# Side-chain changes in a nanobody designed against a MoaD/ThiS family protein

The target was a MoaD/ThiS family protein from Nitrospirota.

Target sequence: MITITLMGQLQTTDGERDLACELPTPVTVRQVIQRQGRGLRHMLQLLREKKVLVTINKRIASEDSLVQDGDAVRFVGHDGAGGSGLAPSF

Starting nanobody, numbered sequentially along the chain: QLQLVESGGGLVQAGGSMRLSCAASGTLTIVRMGWHRQAPGKQRELVAKILAESTVYDDSVKGRFTISRDNTKNTVYLQMNSLKVEDTAVYYCAALVAEDLDEPYWGQGTQVTVSS

The predicted pose of the binder on its target:
């Protein structure tokens, strides 16, 4: 099972910030996003426009990086002025 | 274990220019860097931030200030042009790290003073 966390003001179309899914074989970050379908709508475009970064196990990754069972995947963005939404004014 | 060191501050006349630098050292993975400022008697406010190649500016500095990042090192710059007296503040560098996305690291600040 992998975990997917949307940081700051990022959330699924349903307002969720934490997801989990099963991975029987390693797949790319792009494929993880595609498997979530509507839940991670537009995330791939945001990555390609470099408005969001993805990390795997606290290391910067890309849409082509492999995700393995047990990995923690996190998406981080700007969310406009005001930052992540977890810290004031940053 | 991240250390942020600001430099480049000082005294400048209104209408002038100044460039701030923030060098990050340590083992942590930086995902976002930015600049904040605190004027005397005021709350700290965002100036600019950069994530990858995406930038965000406070409206009060748009068109005058430019944030940039050296892709080969963990250094962020703030180019400040057309400086005004109201830009006088202590400028703080901030960094958000992949190891702890809940709380940014802060530098000690550098004073910028704009005289008329």

Every structure and outcome below reflects a computed view of the interface rather than a laboratory measurement.

## 1. Arg32Leu

Judged against the starting design, Arg32Leu in CDR1 improved predicted binding, and this variant became the incumbent. Arginine had hydrogen-bonded to the backbone of target Gly77 and touched His78 and Phe90; leucine kept only His78. Elsewhere, binder Val31 reached target Leu53, and a backbone hydrogen bond from binder Ala98 replaced binder Leu101's contact with target Arg74. A smaller, uncharged residue may have let the neighboring loops settle better.

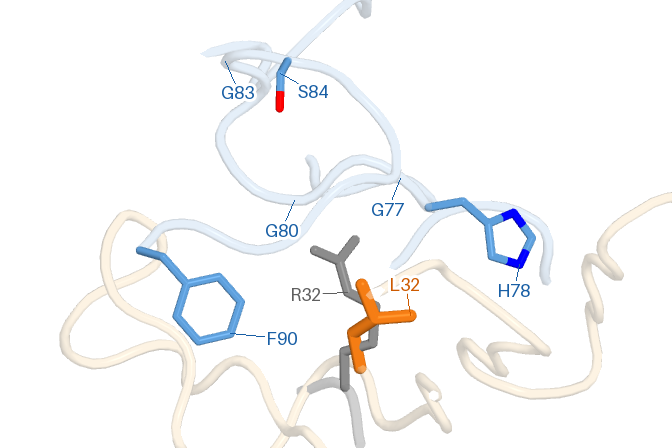
Arg32Leu, with the old side chain in gray, the new in orange, and target residues including Gly77, His78 and Phe90 in blue. Throughout, dashed lines are the polar contacts of just the one model drawn; the description keeps to bonds found in a majority of the models.

## 2. Leu51Phe

When Leu51Phe was put into CDR2, predicted affinity fell sharply, and the change was rejected. Leucine had nestled against target Val52, Leu53, Val76, Gly77 and His78. The variant could not be placed reliably on the target, suggesting that this largely nonpolar patch lacked room for a rigid ring.

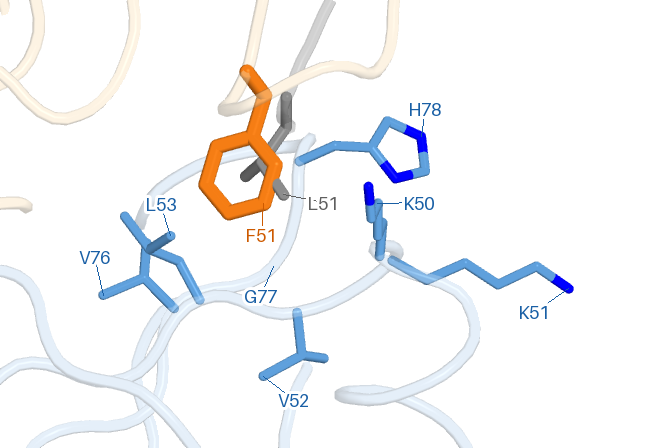
Leu51Phe beside target Val52, Leu53, Val76 and His78.

## 3. Asp100Asn

Applied to the incumbent, Asp100Asn in CDR3 was about neutral for modelled binding and was not kept. Neither side chain made a lasting contact with the target, so removing the negative charge probably had little bearing on the interface.

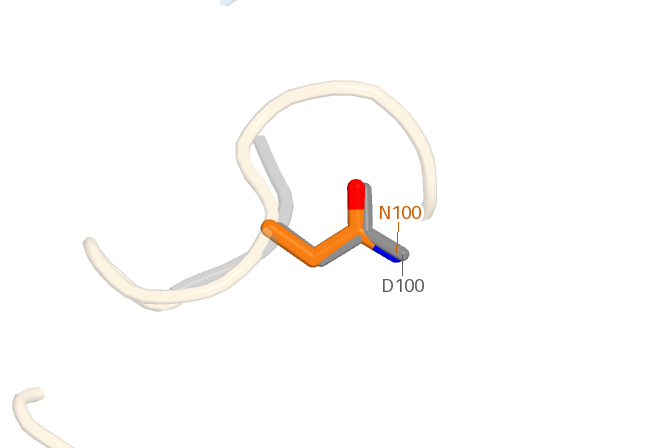
Asp100Asn, with no target residue near enough to draw.

## 4. Leu51Met

With Leu51Met applied, computed binding went down, so leucine stayed. Methionine touched target Lys51 but gave up Val76, and binder Ala52, Glu53 and Ser54 lost packing against target Leu53, Lys50 and Lys51, respectively. The flexible, unbranched chain may have supported CDR2 less well, outweighing contacts gained by CDR3.

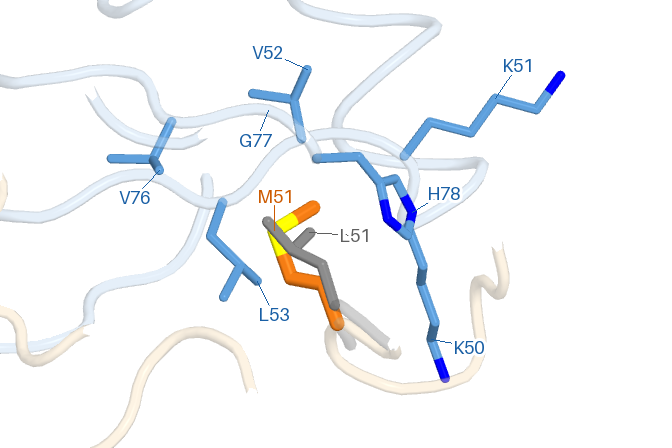
Leu51Met beside target Lys51, Leu53, Val76 and His78.

## 5. Asp102Met

Compared with the incumbent, Asp102Met in CDR3 conferred no clear change in predicted binding and was set aside. Aspartate had only grazed target Ala81, whereas methionine rested against it. So small a partner probably offered little surface to bury.

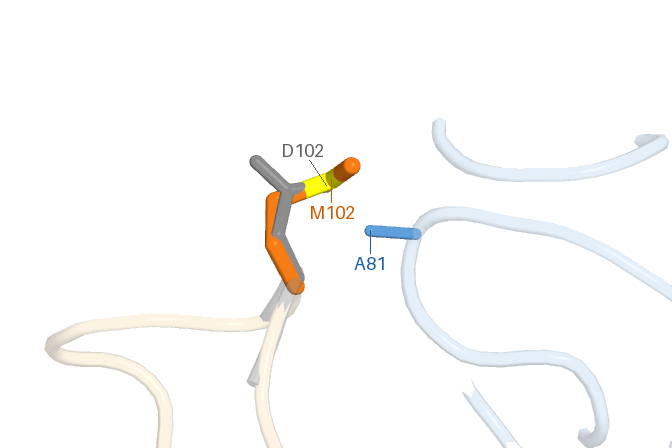
Asp102Met beside target Ala81.

## 6. Pro104Ser

When Pro104Ser was introduced into CDR3, predicted affinity held, and proline was retained. Proline had no persistent target contact in this incumbent. Serine touched target Phe90, and binder Arg44 reached target Pro88, but these additions brought no evident benefit.

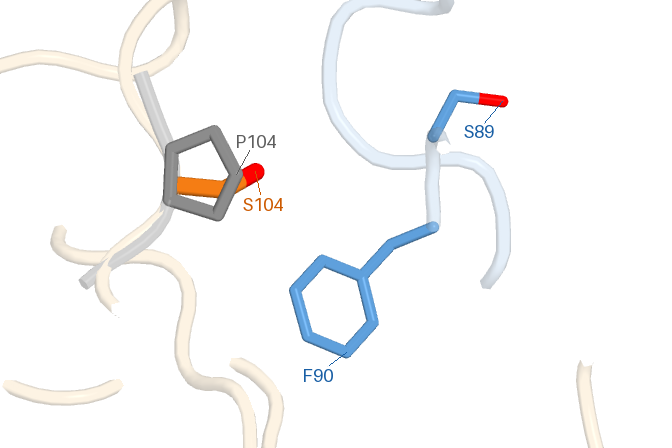
Pro104Ser beside target Ser89 and Phe90.

## 7. Leu101Phe

Applied to the incumbent, Leu101Phe in CDR3 favored modelled binding and was carried forward. Phenylalanine preserved leucine's contacts with target Met7 and Val76 and added Arg74. Binder Thr29 gained a hydrogen bond to the backbone of target Lys58, while binder Ala98 lost its bond to target Arg74. The broad ring plausibly covered these strand residues more fully.

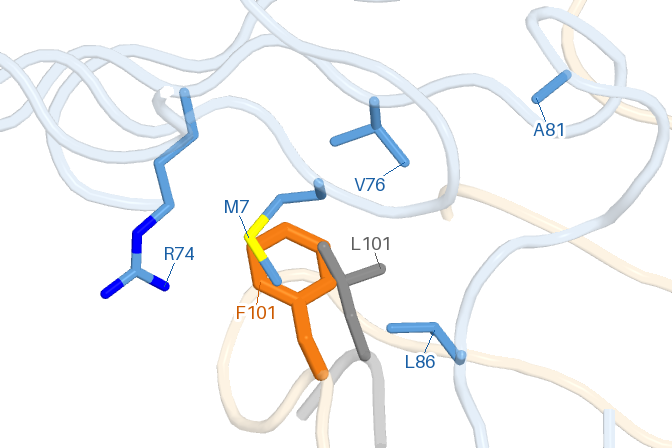
Leu101Phe beside target Met7, Arg74 and Val76.

## 8. Ala98Ile

With Ala98Ile applied in CDR3, computed binding went up substantially, making this variant the incumbent. Alanine had touched only target Lys58; isoleucine also reached Met7, Thr55 and Arg74. Binder Phe101 exchanged target Arg74 for Gly8, and CDR1 gained packing against target Lys58 and Val76. The branched side chain probably filled a gap lined partly by the nonpolar stems of lysine and arginine.

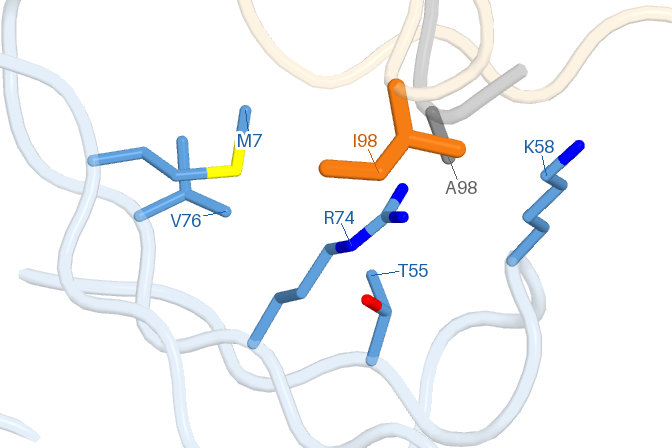
Ala98Ile beside target Met7, Thr55, Lys58 and Arg74.

## 9. Phe101Tyr

Judged against the incumbent, Phe101Tyr left predicted binding about the same, and phenylalanine stayed. Both rings lay against target Met7, Gly8 and Val76. Tyrosine added a hydrogen bond to the backbone of target Gly77 but lost contact with Asp79, apparently an even trade.

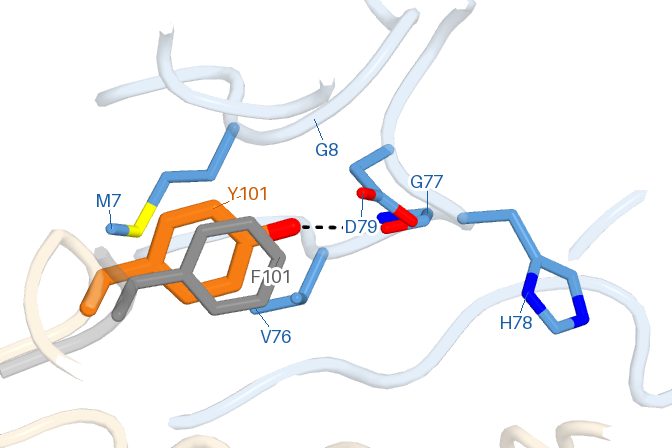
Phe101Tyr beside target Met7, Val76, Gly77 and Asp79.

## 10. Pro104Ile

When Pro104Ile was put into the binder, predicted affinity fell steeply, and the variant was discarded. Proline by now touched target Phe90. Isoleucine kept that contact and added target Pro88, but binder Thr29 and Phe101 lost packing against target Lys58 and Asp79, respectively. Since serine had been tolerated earlier, added bulk seemed a likelier cause than loss of the proline ring.

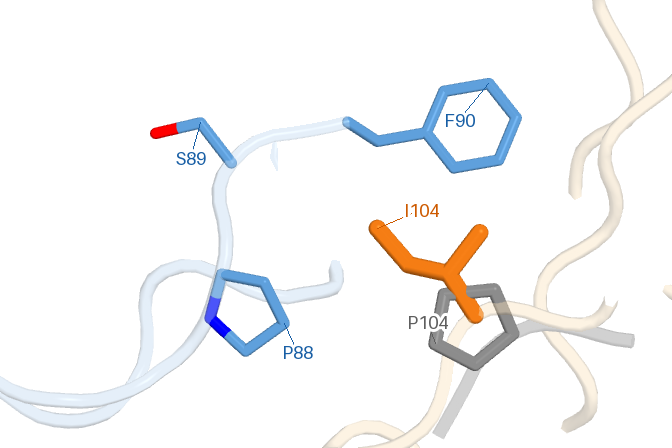
Pro104Ile beside target Pro88, Ser89 and Phe90.

## 11. Phe101Gln

Applied to the incumbent, Phe101Gln strongly disfavored modelled binding and was rejected. Phenylalanine had covered target Met7, Gly8, Val76 and Asp79, whereas glutamine yielded no dependable bound arrangement. Given that leucine and tyrosine had also been accommodated, this site appeared to need a substantial hydrophobic surface, which a polar amide could not supply.

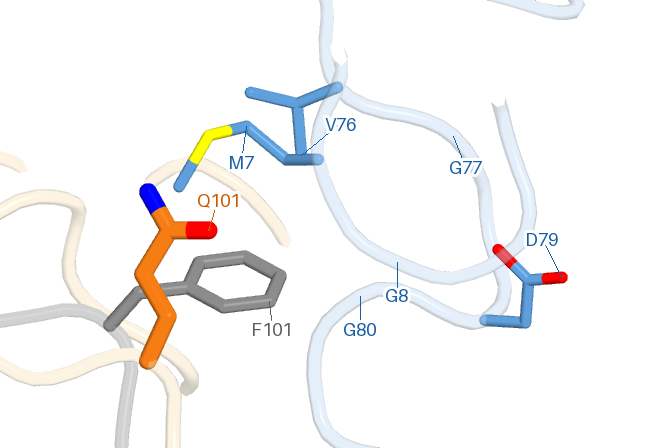
Phe101Gln beside target Met7, Gly8, Val76 and Asp79.

## 12. Ile98Trp

With Ile98Trp applied, computed binding went far down, so isoleucine remained. It had fitted among target Met7, Thr55, Lys58 and Arg74, while the tryptophan complex was too uncertain to assign contacts. The space that alanine seemed to underfill was probably too small for an indole ring.

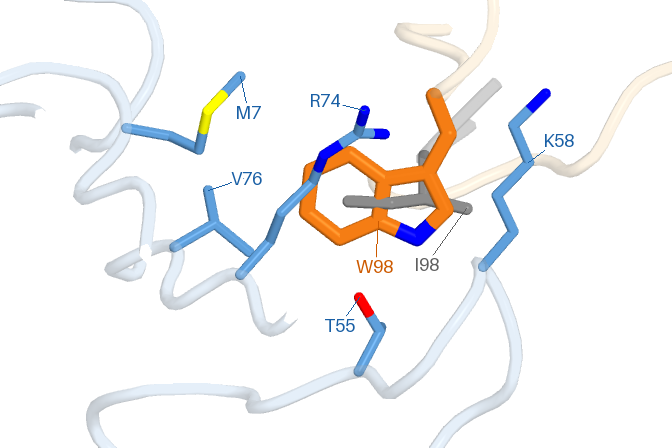
Ile98Trp beside target Met7, Thr55, Lys58 and Arg74.

## 13. Leu51Ile

Relative to the incumbent, Leu51Ile conferred no appreciable change in predicted binding and was not adopted. Isoleucine lost target Val52 but retained Leu53, Val76, Gly77 and His78. Alongside the methionine and phenylalanine results, this suggested a preference for a compact, branched aliphatic residue able to reach target Val76.

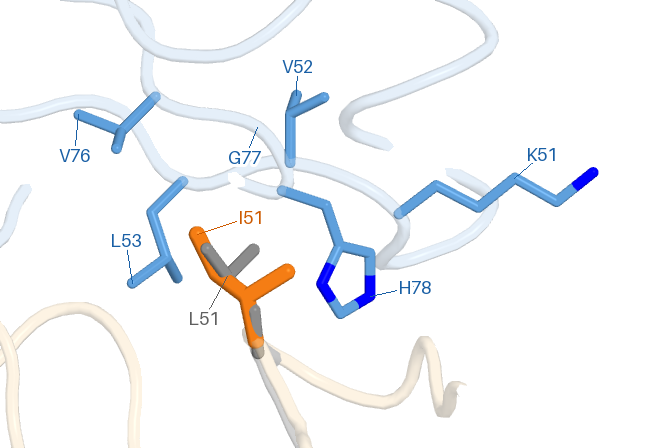
Leu51Ile beside target Val52, Leu53, Val76 and His78.

## 14. Glu53Asp

When Glu53Asp was introduced into CDR2, predicted affinity held, and glutamate was retained. The shorter aspartate lost the salt bridge to target Lys50 but preserved both packing and a backbone-to-backbone hydrogen bond with it. The charge pair therefore seemed to contribute little, as is common where water competes for the charges.

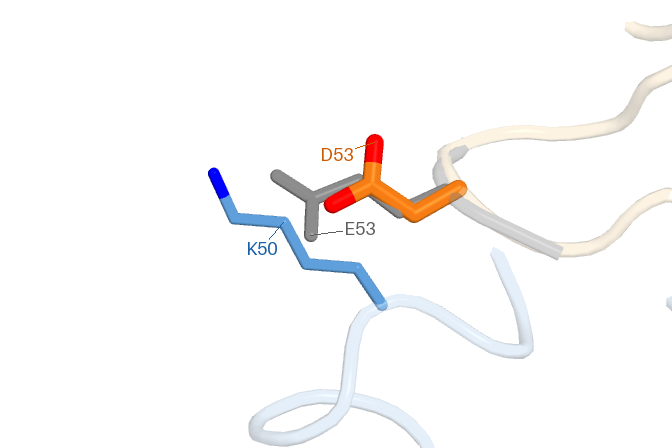
Glu53Asp beside target Lys50.

## 15. Ser54Asn

Applied to the incumbent, Ser54Asn in CDR2 was roughly neutral for modelled binding and was not kept. Both residues touched target Lys51 and made a backbone hydrogen bond to His78. Asparagine traded serine's additional bond with target His78 for packing there and a bond to the Lys51 backbone, a polar exchange that apparently balanced out.

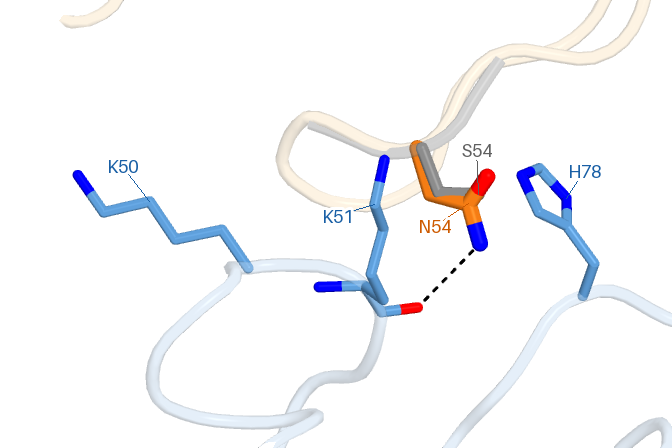
Ser54Asn beside target Lys50, Lys51 and His78.

## 16. Leu96Tyr

With Leu96Tyr applied in CDR3, computed binding went down, and the incumbent stood. Leucine had rested against target Asp79 and Phe90, whereas tyrosine merely brushed Asp79. Binder Leu32, His36 and Lys49 also lost target Phe90, suggesting that the larger side chain displaced that ring from its seat on the nanobody.

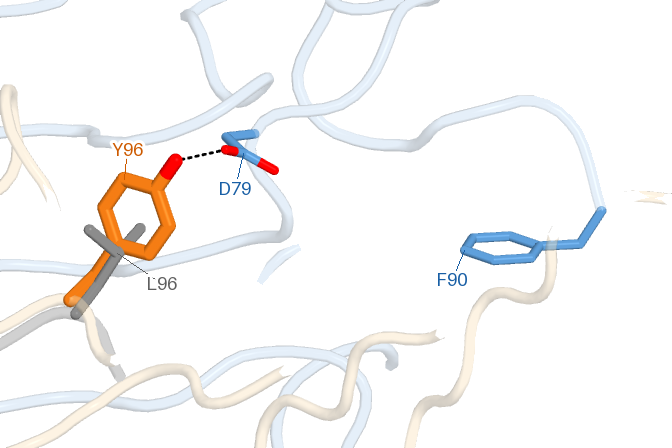
Leu96Tyr beside target Asp79 and Phe90.

## Final design and target preferences

The best design was Arg32Leu/Ala98Ile/Leu101Phe. It had a confidently modelled interface and far better predicted binding than the starting nanobody.

Final sequence: QLQLVESGGGLVQAGGSMRLSCAASGTLTIVLMGWHRQAPGKQRELVAKILAESTVYDDSVKGRFTISRDNTKNTVYLQMNSLKVEDTAVYYCAALVIEDFDEPYWGQGTQVTVSS

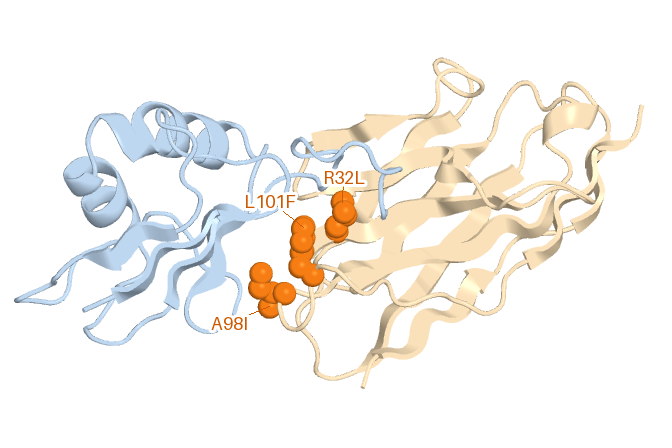
The final complex, with the target in pale blue, the binder in pale orange and the Arg32Leu/Ala98Ile/Leu101Phe side chains as orange spheres.

The predictions favored closely fitted hydrophobic residues over the target's strands. Binder position 98 did best with isoleucine among target Met7, Thr55, Lys58 and Arg74. Position 101 favored phenylalanine or tyrosine over target Met7 and Val76, and position 51 leucine or isoleucine against target Leu53 and Val76. Near target Asp79 and Phe90, leucine was preferred to arginine at binder position 32 and to tyrosine at 96.

The changes tried at binder positions 53, 54, 100 and 102 made little difference, and new contacts alone did not ensure a predicted gain. The predictions argued against polar glutamine at 101, flexible methionine at 51, and excess bulk in the form of phenylalanine at 51, tyrosine at 96, tryptophan at 98 or isoleucine at 104.